Nanobody design against UPF0178 protein SAMN04488099_10371

The target was UPF0178 protein SAMN04488099_10371 from Alkalibacterium.

Target sequence: MKILVDADACPKKETIIAEAQNYQIEVLLVSSISHYSTKELPDGIERIWVDKGCDQADFKIMKLAYPNDIVVTQDYGLASMLLPKRCRVLHHEGYEYTERIIQKLVDGRHISAAMRRSNMNKSRVKSLNPFADEQQYAFDDLLRQVIDEQLDETERVEN

Starting nanobody, numbered sequentially along the chain: QVQLQESGGGLVQAGGSLRLSCTVSGRNFGLGAMGWFRQAAGKGREFVAAMYWLAGKTYHTDSVKGRFTISKDSAKNTMYLQMNSLKPEDTAVYYCAHAPYTRRGFGDSKYDNWGQGTQVTVSS

Computed backbone of the complex, before any changes:
Amino acid sequence: MKILVDADACPKKETIIAEAQNYQIEVLLVSSISHYSTKELPDGIERIWVDKGCDQADFKIMKLAYPNDIVVTQDYGLASMLLPKRCRVLHHEGYEYTERIIQKLVDGRHISAAMRRSNMNKSRVKSLNPFADEQQYAFDDLLRQVIDEQLDETERVEN
Amino acid sequence: QVQLQESGGGLVQAGGSLRLSCTVSGRNFGLGAMGWFRQAAGKGREFVAAMYWLAGKTYHTDSVKGRFTISKDSAKNTMYLQMNSLKPEDTAVYYCAHAPYTRRGFGDSKYDNWGQGTQVTVSS
């Protein structure tokens, strides 16, 4: 079990690294080559570089993600593809993507696309907040809880 | 902080069904685990079922597996225990509980917030 991070858009990288080190969990930071750095990373933390361009990080994360992995991203399109793979997908603002939340986003995008076609102006369509009705947690609390749950997948329940 | 209230207990004949409810409130009750325990007269409290609130993943002790189902309604902040094919041996006070930490199993010592309990009596 590992954590994959859409790193260019994630402001919580230091939190993720610290928690992963405490749990001895591997982290893959997926970043665009345009942000290339030779900065040394702690043991168990690896940077994966992708070419510039739309969706390159998303495609790489999809290839690297296995069942029970944790993915941190703000991209709900990526989240919608990862949930069927049995990944846990977190937003850095302290939310978890679920099938219900993805359905809200799909419904909202359909409505927004129809409105854009009728209005001919994409800038007037606001994004829906799919987390409006969801409990927000501190990101570190949420991350620890999800890590605990995913590690418990490999342990038997005590009788 | 986390507050729990059970309801839905009562008297039922063997082979019957009951659904227990646990309403939960408090900050961060969705972190950790929710559980159902029971205590028969003269016995210790035993684990029945548990769930992770976030993932909805569930666990049941072997003696109730296939007969009892734990579930939730997130909109109502309510956990349920659906009890089918009830036996006289299921007679107990049933408790819901919350544990802030789940990595070391589901033993009752991990749970630090408890409801007051609801009696379930199964007559033969």

All structures and binding effects described here were predicted by computation, and none was measured in an experiment.

The first trial made the change Y52R in the binder's CDR2, and predicted affinity fell sharply. Y52 had packed against target E149 and formed a hydrogen bond with target D152, both on a helix. The arginine variant could not be placed reliably on the target. A positive charge might seem a natural partner for two acidic residues, but the result suggested that charge could not stand in for a rigid ring with a hydroxyl at its tip. The starting design remained the current lead.

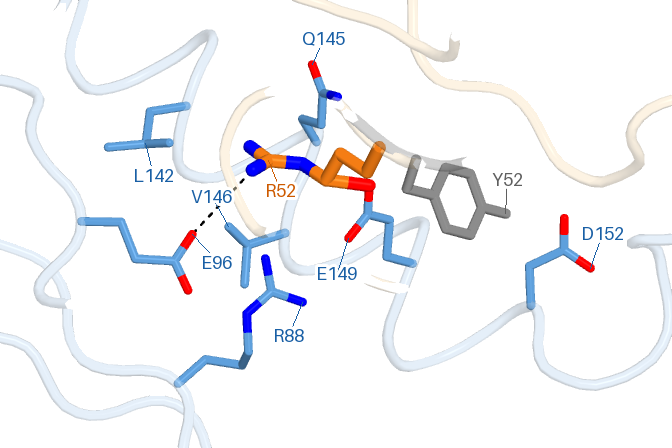
Y52R is shown near target Q145, E149 and D152, with the old side chain in gray, the new one in orange and the target's residues in blue. The close-ups each come from a single predicted structure, whose polar contacts are dashed; the discussion ignores those that don't recur across predictions.

The second trial, T102S in CDR3, was predicted to be neutral. The threonine had only grazed target D152, and the serine made similarly faint contact with target R144, Q145 and D148. Neither side chain was firmly engaged, which may explain why removing a methyl group mattered so little. The change was not kept.

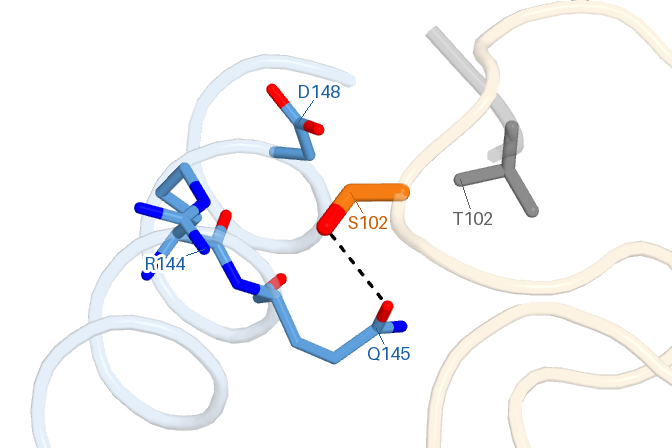
T102S is shown with target R144, Q145 and D148, with the old binder laid onto the new pose.

In the third trial, G105Y in CDR3 was computed to be unfavorable. G105 had lain at the edge of the interface, just brushing E158 near the target's C-terminus. With tyrosine there, the binding arrangement became uncertain. Either the bulk of the ring or the loss of glycine's backbone freedom could have been responsible, and the current lead kept its glycine.

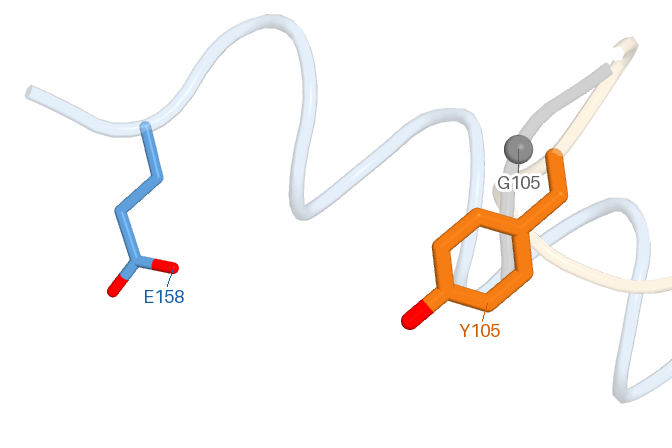
G105Y is shown with target E158.

The fourth trial placed a much smaller side chain at the same position, G105A, and this variant was also predicted to bind worse. No dependable pose emerged to compare with the glycine's light touch on target E158. Since even a methyl group was poorly tolerated, the loop probably needed either a backbone shape that glycine adopts easily or a spot free of any side chain. Alanine was dropped as well.

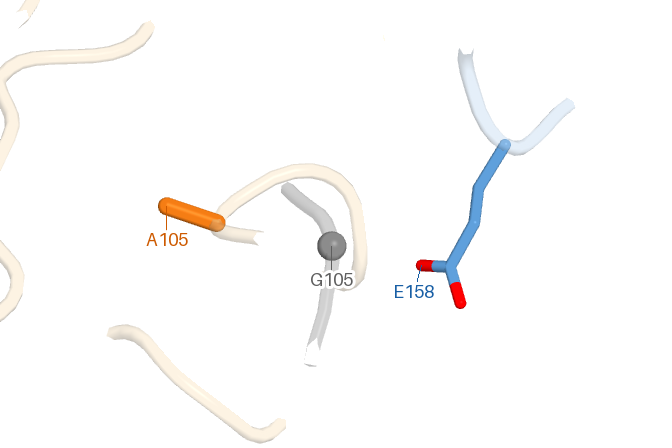
G105A is shown beside target E158.

The fifth trial returned to CDR2 with Y52L, which lowered predicted affinity and was discarded. Leucine could offer a hydrophobic surface to target E149, but it had no hydroxyl to reproduce the tyrosine's hydrogen bond with target D152. Its actual contacts could not be established. Taken with the arginine result, this suggested that the site depended on tyrosine's combination of shape and hydrogen bonding.

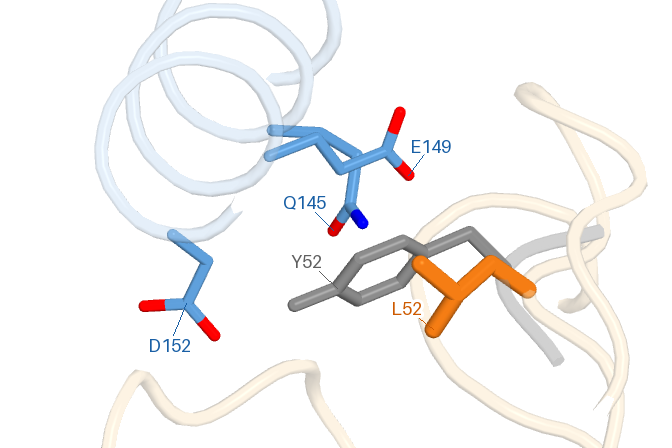
Y52L is shown with target Q145, E149 and D152.

In the sixth trial, N28M in CDR1 was predicted to be deleterious. N28 had made only marginal contact with target Y137 and D141, and the methionine variant had no well-defined position on the target. Such light contacts did not explain the loss, although a short polar residue may have suited this rim better than a long nonpolar one. The current lead retained N28.

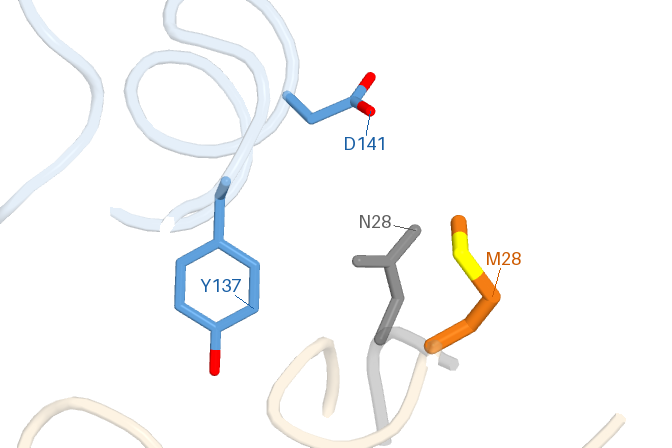
N28M is shown with target Y137 and D141, with the variant laid onto the earlier design's pose.

The seventh trial was F106Y in CDR3, and the variant was predicted to bind worse. The phenylalanine had packed against target V157, a simple nonpolar pairing, whereas the tyrosine left the pose unresolved. An added hydroxyl can be costly when it is shielded from water without finding a partner, which was one possible explanation here. F106 stayed.

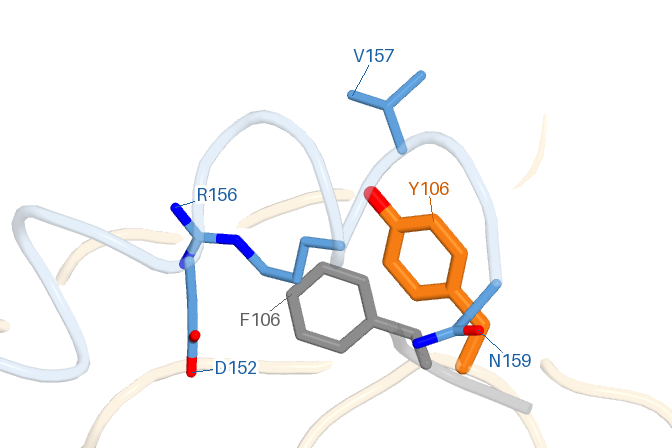
F106Y is shown with target D152, R156, V157 and N159.

With P100S in CDR3, the eighth trial raised predicted affinity. Neither the proline nor the serine made lasting contact with the target, so direct interactions did not account for the gain. Proline restricts the backbone and lacks an amide hydrogen, and replacing it may have let the loop settle differently. The P100S variant became the current lead.

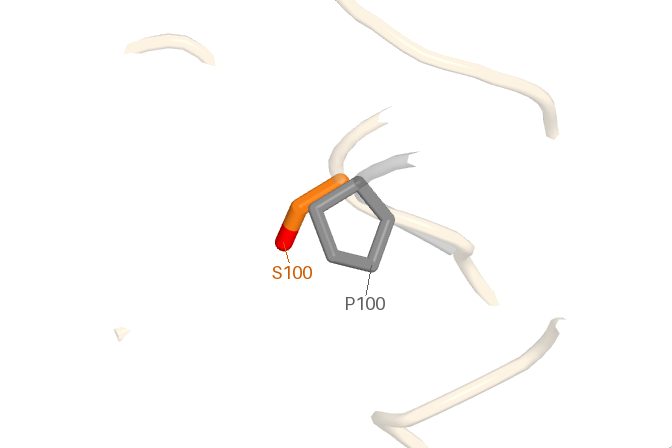
P100S is shown with no target residue close enough to be drawn.

The ninth trial added Y52H to that design, and the change was computed to be strongly unfavorable. In the current lead, Y52 rested against both E149 and D152 of the target and still formed its hydrogen bond to D152. The histidine variant yielded no trustworthy pose. Histidine is aromatic and can donate a hydrogen bond, but it is shorter than tyrosine, so reach and geometry probably mattered along with the kind of chemistry. Tyrosine was retained.

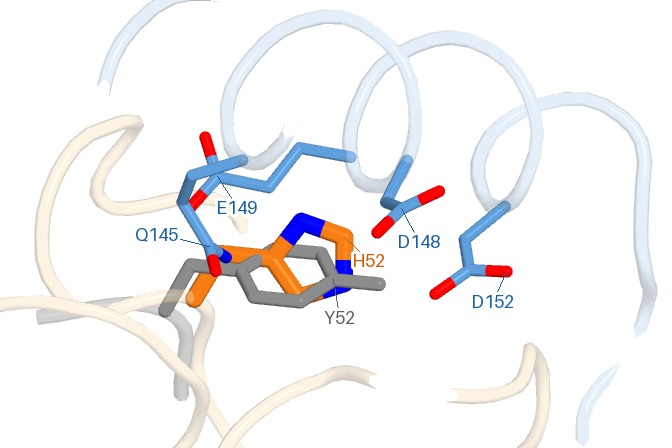
Y52H is shown with target Q145, D148, E149 and D152.

The tenth trial, K57S in CDR2, was predicted to be beneficial. K57 had formed a salt bridge with target E153 in the starting design, but in the current lead it no longer held any consistent contact. The serine formed a hydrogen bond to E153, and the binder shifted on the target. Binder L31 gained packing against target D141, binder A55 against target E149, and binder T102 against target Q145, while binder F47 lost its contact with target V157. The benefit may therefore have come from a closer overall fit along the helix as much as from the new hydrogen bond. The current lead now carried K57S/P100S.

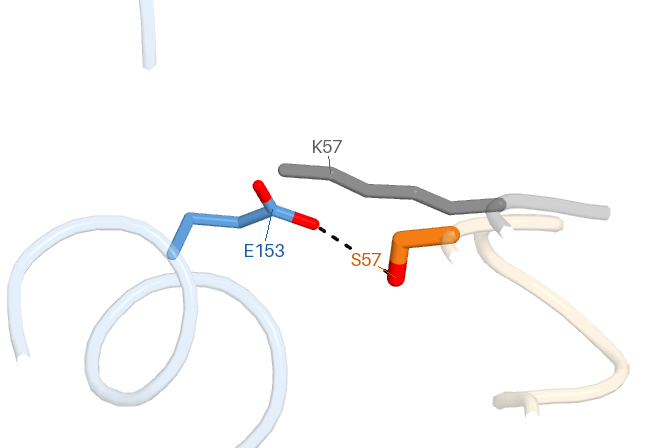
K57S is shown with target E153.

In the eleventh trial, G30L in CDR1 caused a large fall in predicted affinity. The glycine had only skimmed target Y137 and Q145, and the leucine variant could not be positioned with confidence. G30 directly preceded L31, which packed against both of those target residues, so a bulky side chain or a less flexible backbone may have disturbed that neighbor. The change was set aside.

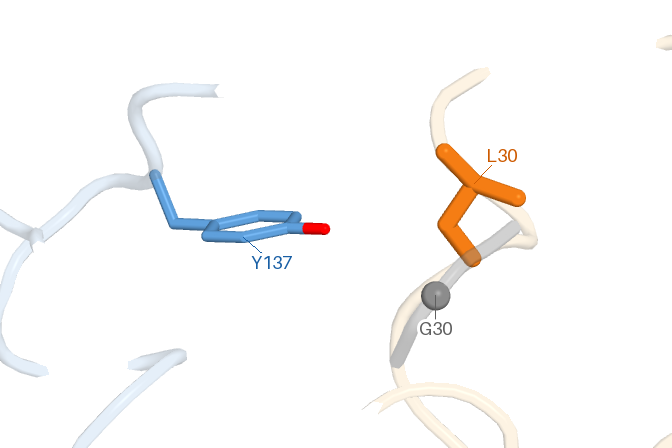
G30L is shown with target Y137.

The twelfth trial, A55N in CDR2, gave a variant predicted to bind worse. The asparagine packed against target E149 just as the alanine had, with no new hydrogen bond to show for its amide. Elsewhere, binder T102 lost its packing against target Q145 and D148 and its hydrogen bond to D148. The larger side chain may have altered how the binder sat on the helix without offering anything in return. It was not carried forward.

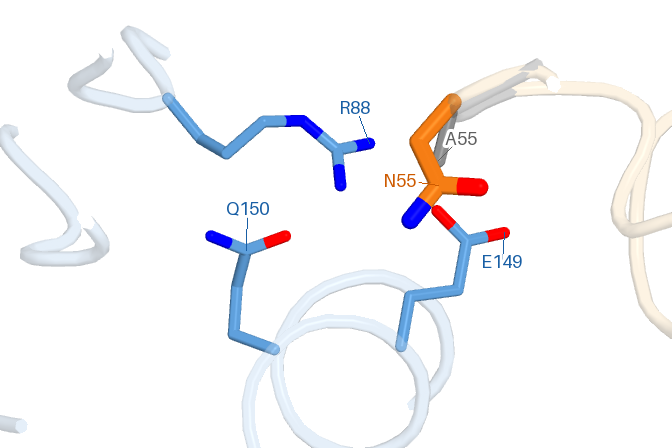
A55N is shown with target R88, E149 and Q150.

The thirteenth trial made the change A55G, which was computed to be favorable. Where the alanine had packed against target E149, the glycine formed a hydrogen bond to it through the backbone. Binder T102 again lost its packing against target Q145 and D148, so that loss alone could not explain the asparagine result. The order of glycine, then alanine, then asparagine suggested that less bulk helped the main chain approach the glutamate. A55G/K57S/P100S became the current lead.

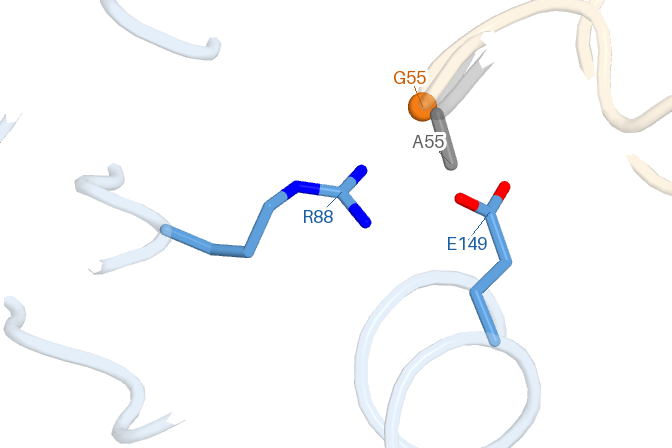
A55G is shown with target R88 and E149.

In the fourteenth trial, L31E in CDR1 was predicted to be highly deleterious. The leucine had packed against target Y137, D141 and Q145, where a loop and the helix together presented a surface to the binder. No credible pose was found for the glutamate variant. The change probably both removed useful nonpolar packing and put a negative charge near D141. The current lead kept L31.

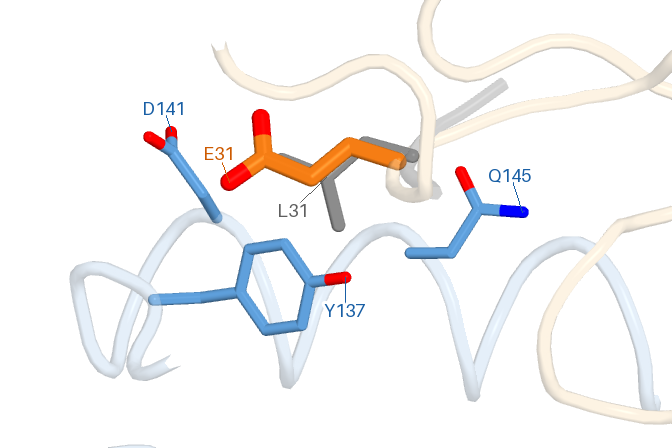
L31E is shown with target Y137, D141 and Q145, with the variant laid onto the earlier design's pose.

The fifteenth trial repeated T102S on the current lead, and predicted affinity was essentially unchanged. The threonine had been in only slight contact with target Q145 and D148, whereas the serine formed hydrogen bonds to both. Hydrogen bonds at an exposed surface often just replace bonds to water, which may be why they brought no clear gain. Threonine stayed in place.

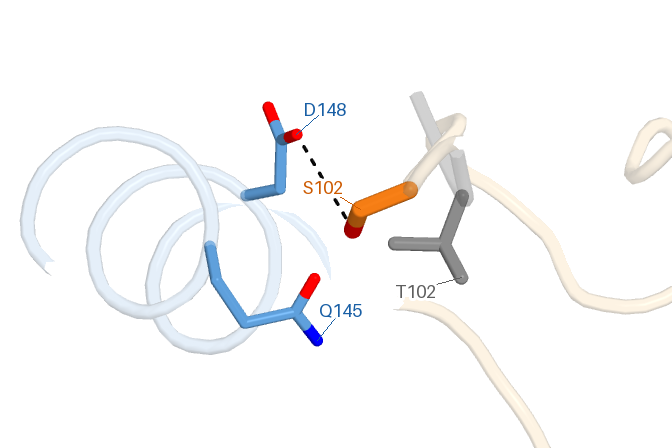
T102S is shown with target Q145 and D148.

The sixteenth trial, G107S in CDR3, was computed to be neutral. Neither residue engaged the target consistently. Elsewhere, binder T58 gained a backbone hydrogen bond to target R156, and binder R103 gained packing against target D148 and D152, but these additions did not translate into a predicted advantage. Unlike position 105, this glycine position appeared to tolerate a small side chain. The current lead was left as it was.

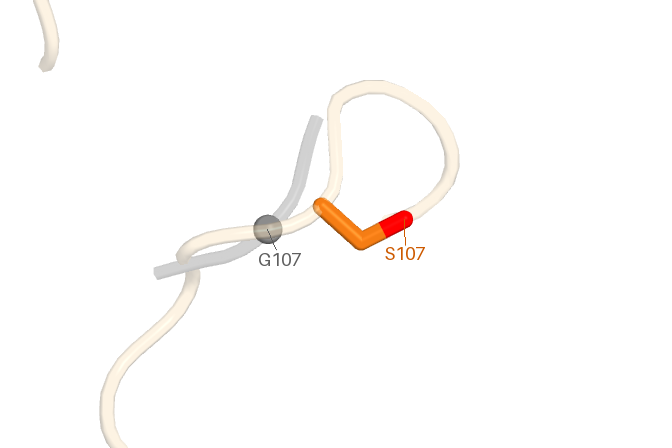
G107S is shown with no target residue close enough to be drawn.

The best design overall carried A55G/K57S/P100S and was predicted to bind far better than the starting nanobody, although its modelled interface was only moderately certain.

Final nanobody sequence: QVQLQESGGGLVQAGGSLRLSCTVSGRNFGLGAMGWFRQAAGKGREFVAAMYWLGGSTYHTDSVKGRFTISKDSAKNTMYLQMNSLKPEDTAVYYCAHASYTRRGFGDSKYDNWGQGTQVTVSS

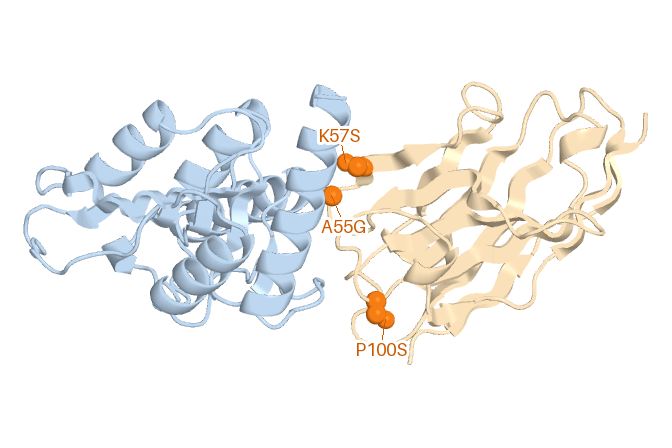
The whole final complex is shown with the target in pale blue, the binder in pale orange and the side chains that differ from the start as orange spheres.

The predictions favored a binder that followed the target's acidic helix from D141 to R156 and also covered the loop residue Y137. In the final model, binder L31 and L54 supplied nonpolar packing against target Y137 and Q145, with L31 also reaching D141 and binder N28 resting on Y137. Binder Y52 packed against target E149 and D152 and formed a hydrogen bond to D152, and arginine, leucine and histidine were all predicted to be poorer there. Binder G32 and G55 used their backbones to form hydrogen bonds with target Q145 and E149, respectively. At the far end, binder Y59 packed against target R156 and binder R104 formed a salt bridge with target E155. Positions 32, 54, 59 and 104 were never varied, so their roles rested on the modelled contacts alone.

The predictions also favored glycine at binder position 55 and serine at 57 and 100, even though neither serine was among the final model's main contacts. Threonine and serine served about equally at 102, as did glycine and serine at 107. The changes to avoid, on these predictions, were replacing Y52, putting a negative charge at 31, adding side chains at G30 or G105, enlarging residue 55, and introducing methionine at 28 or tyrosine at 106. Although this face of the target was acidic, the computed gains came from smaller residues, and none came from added positive charge.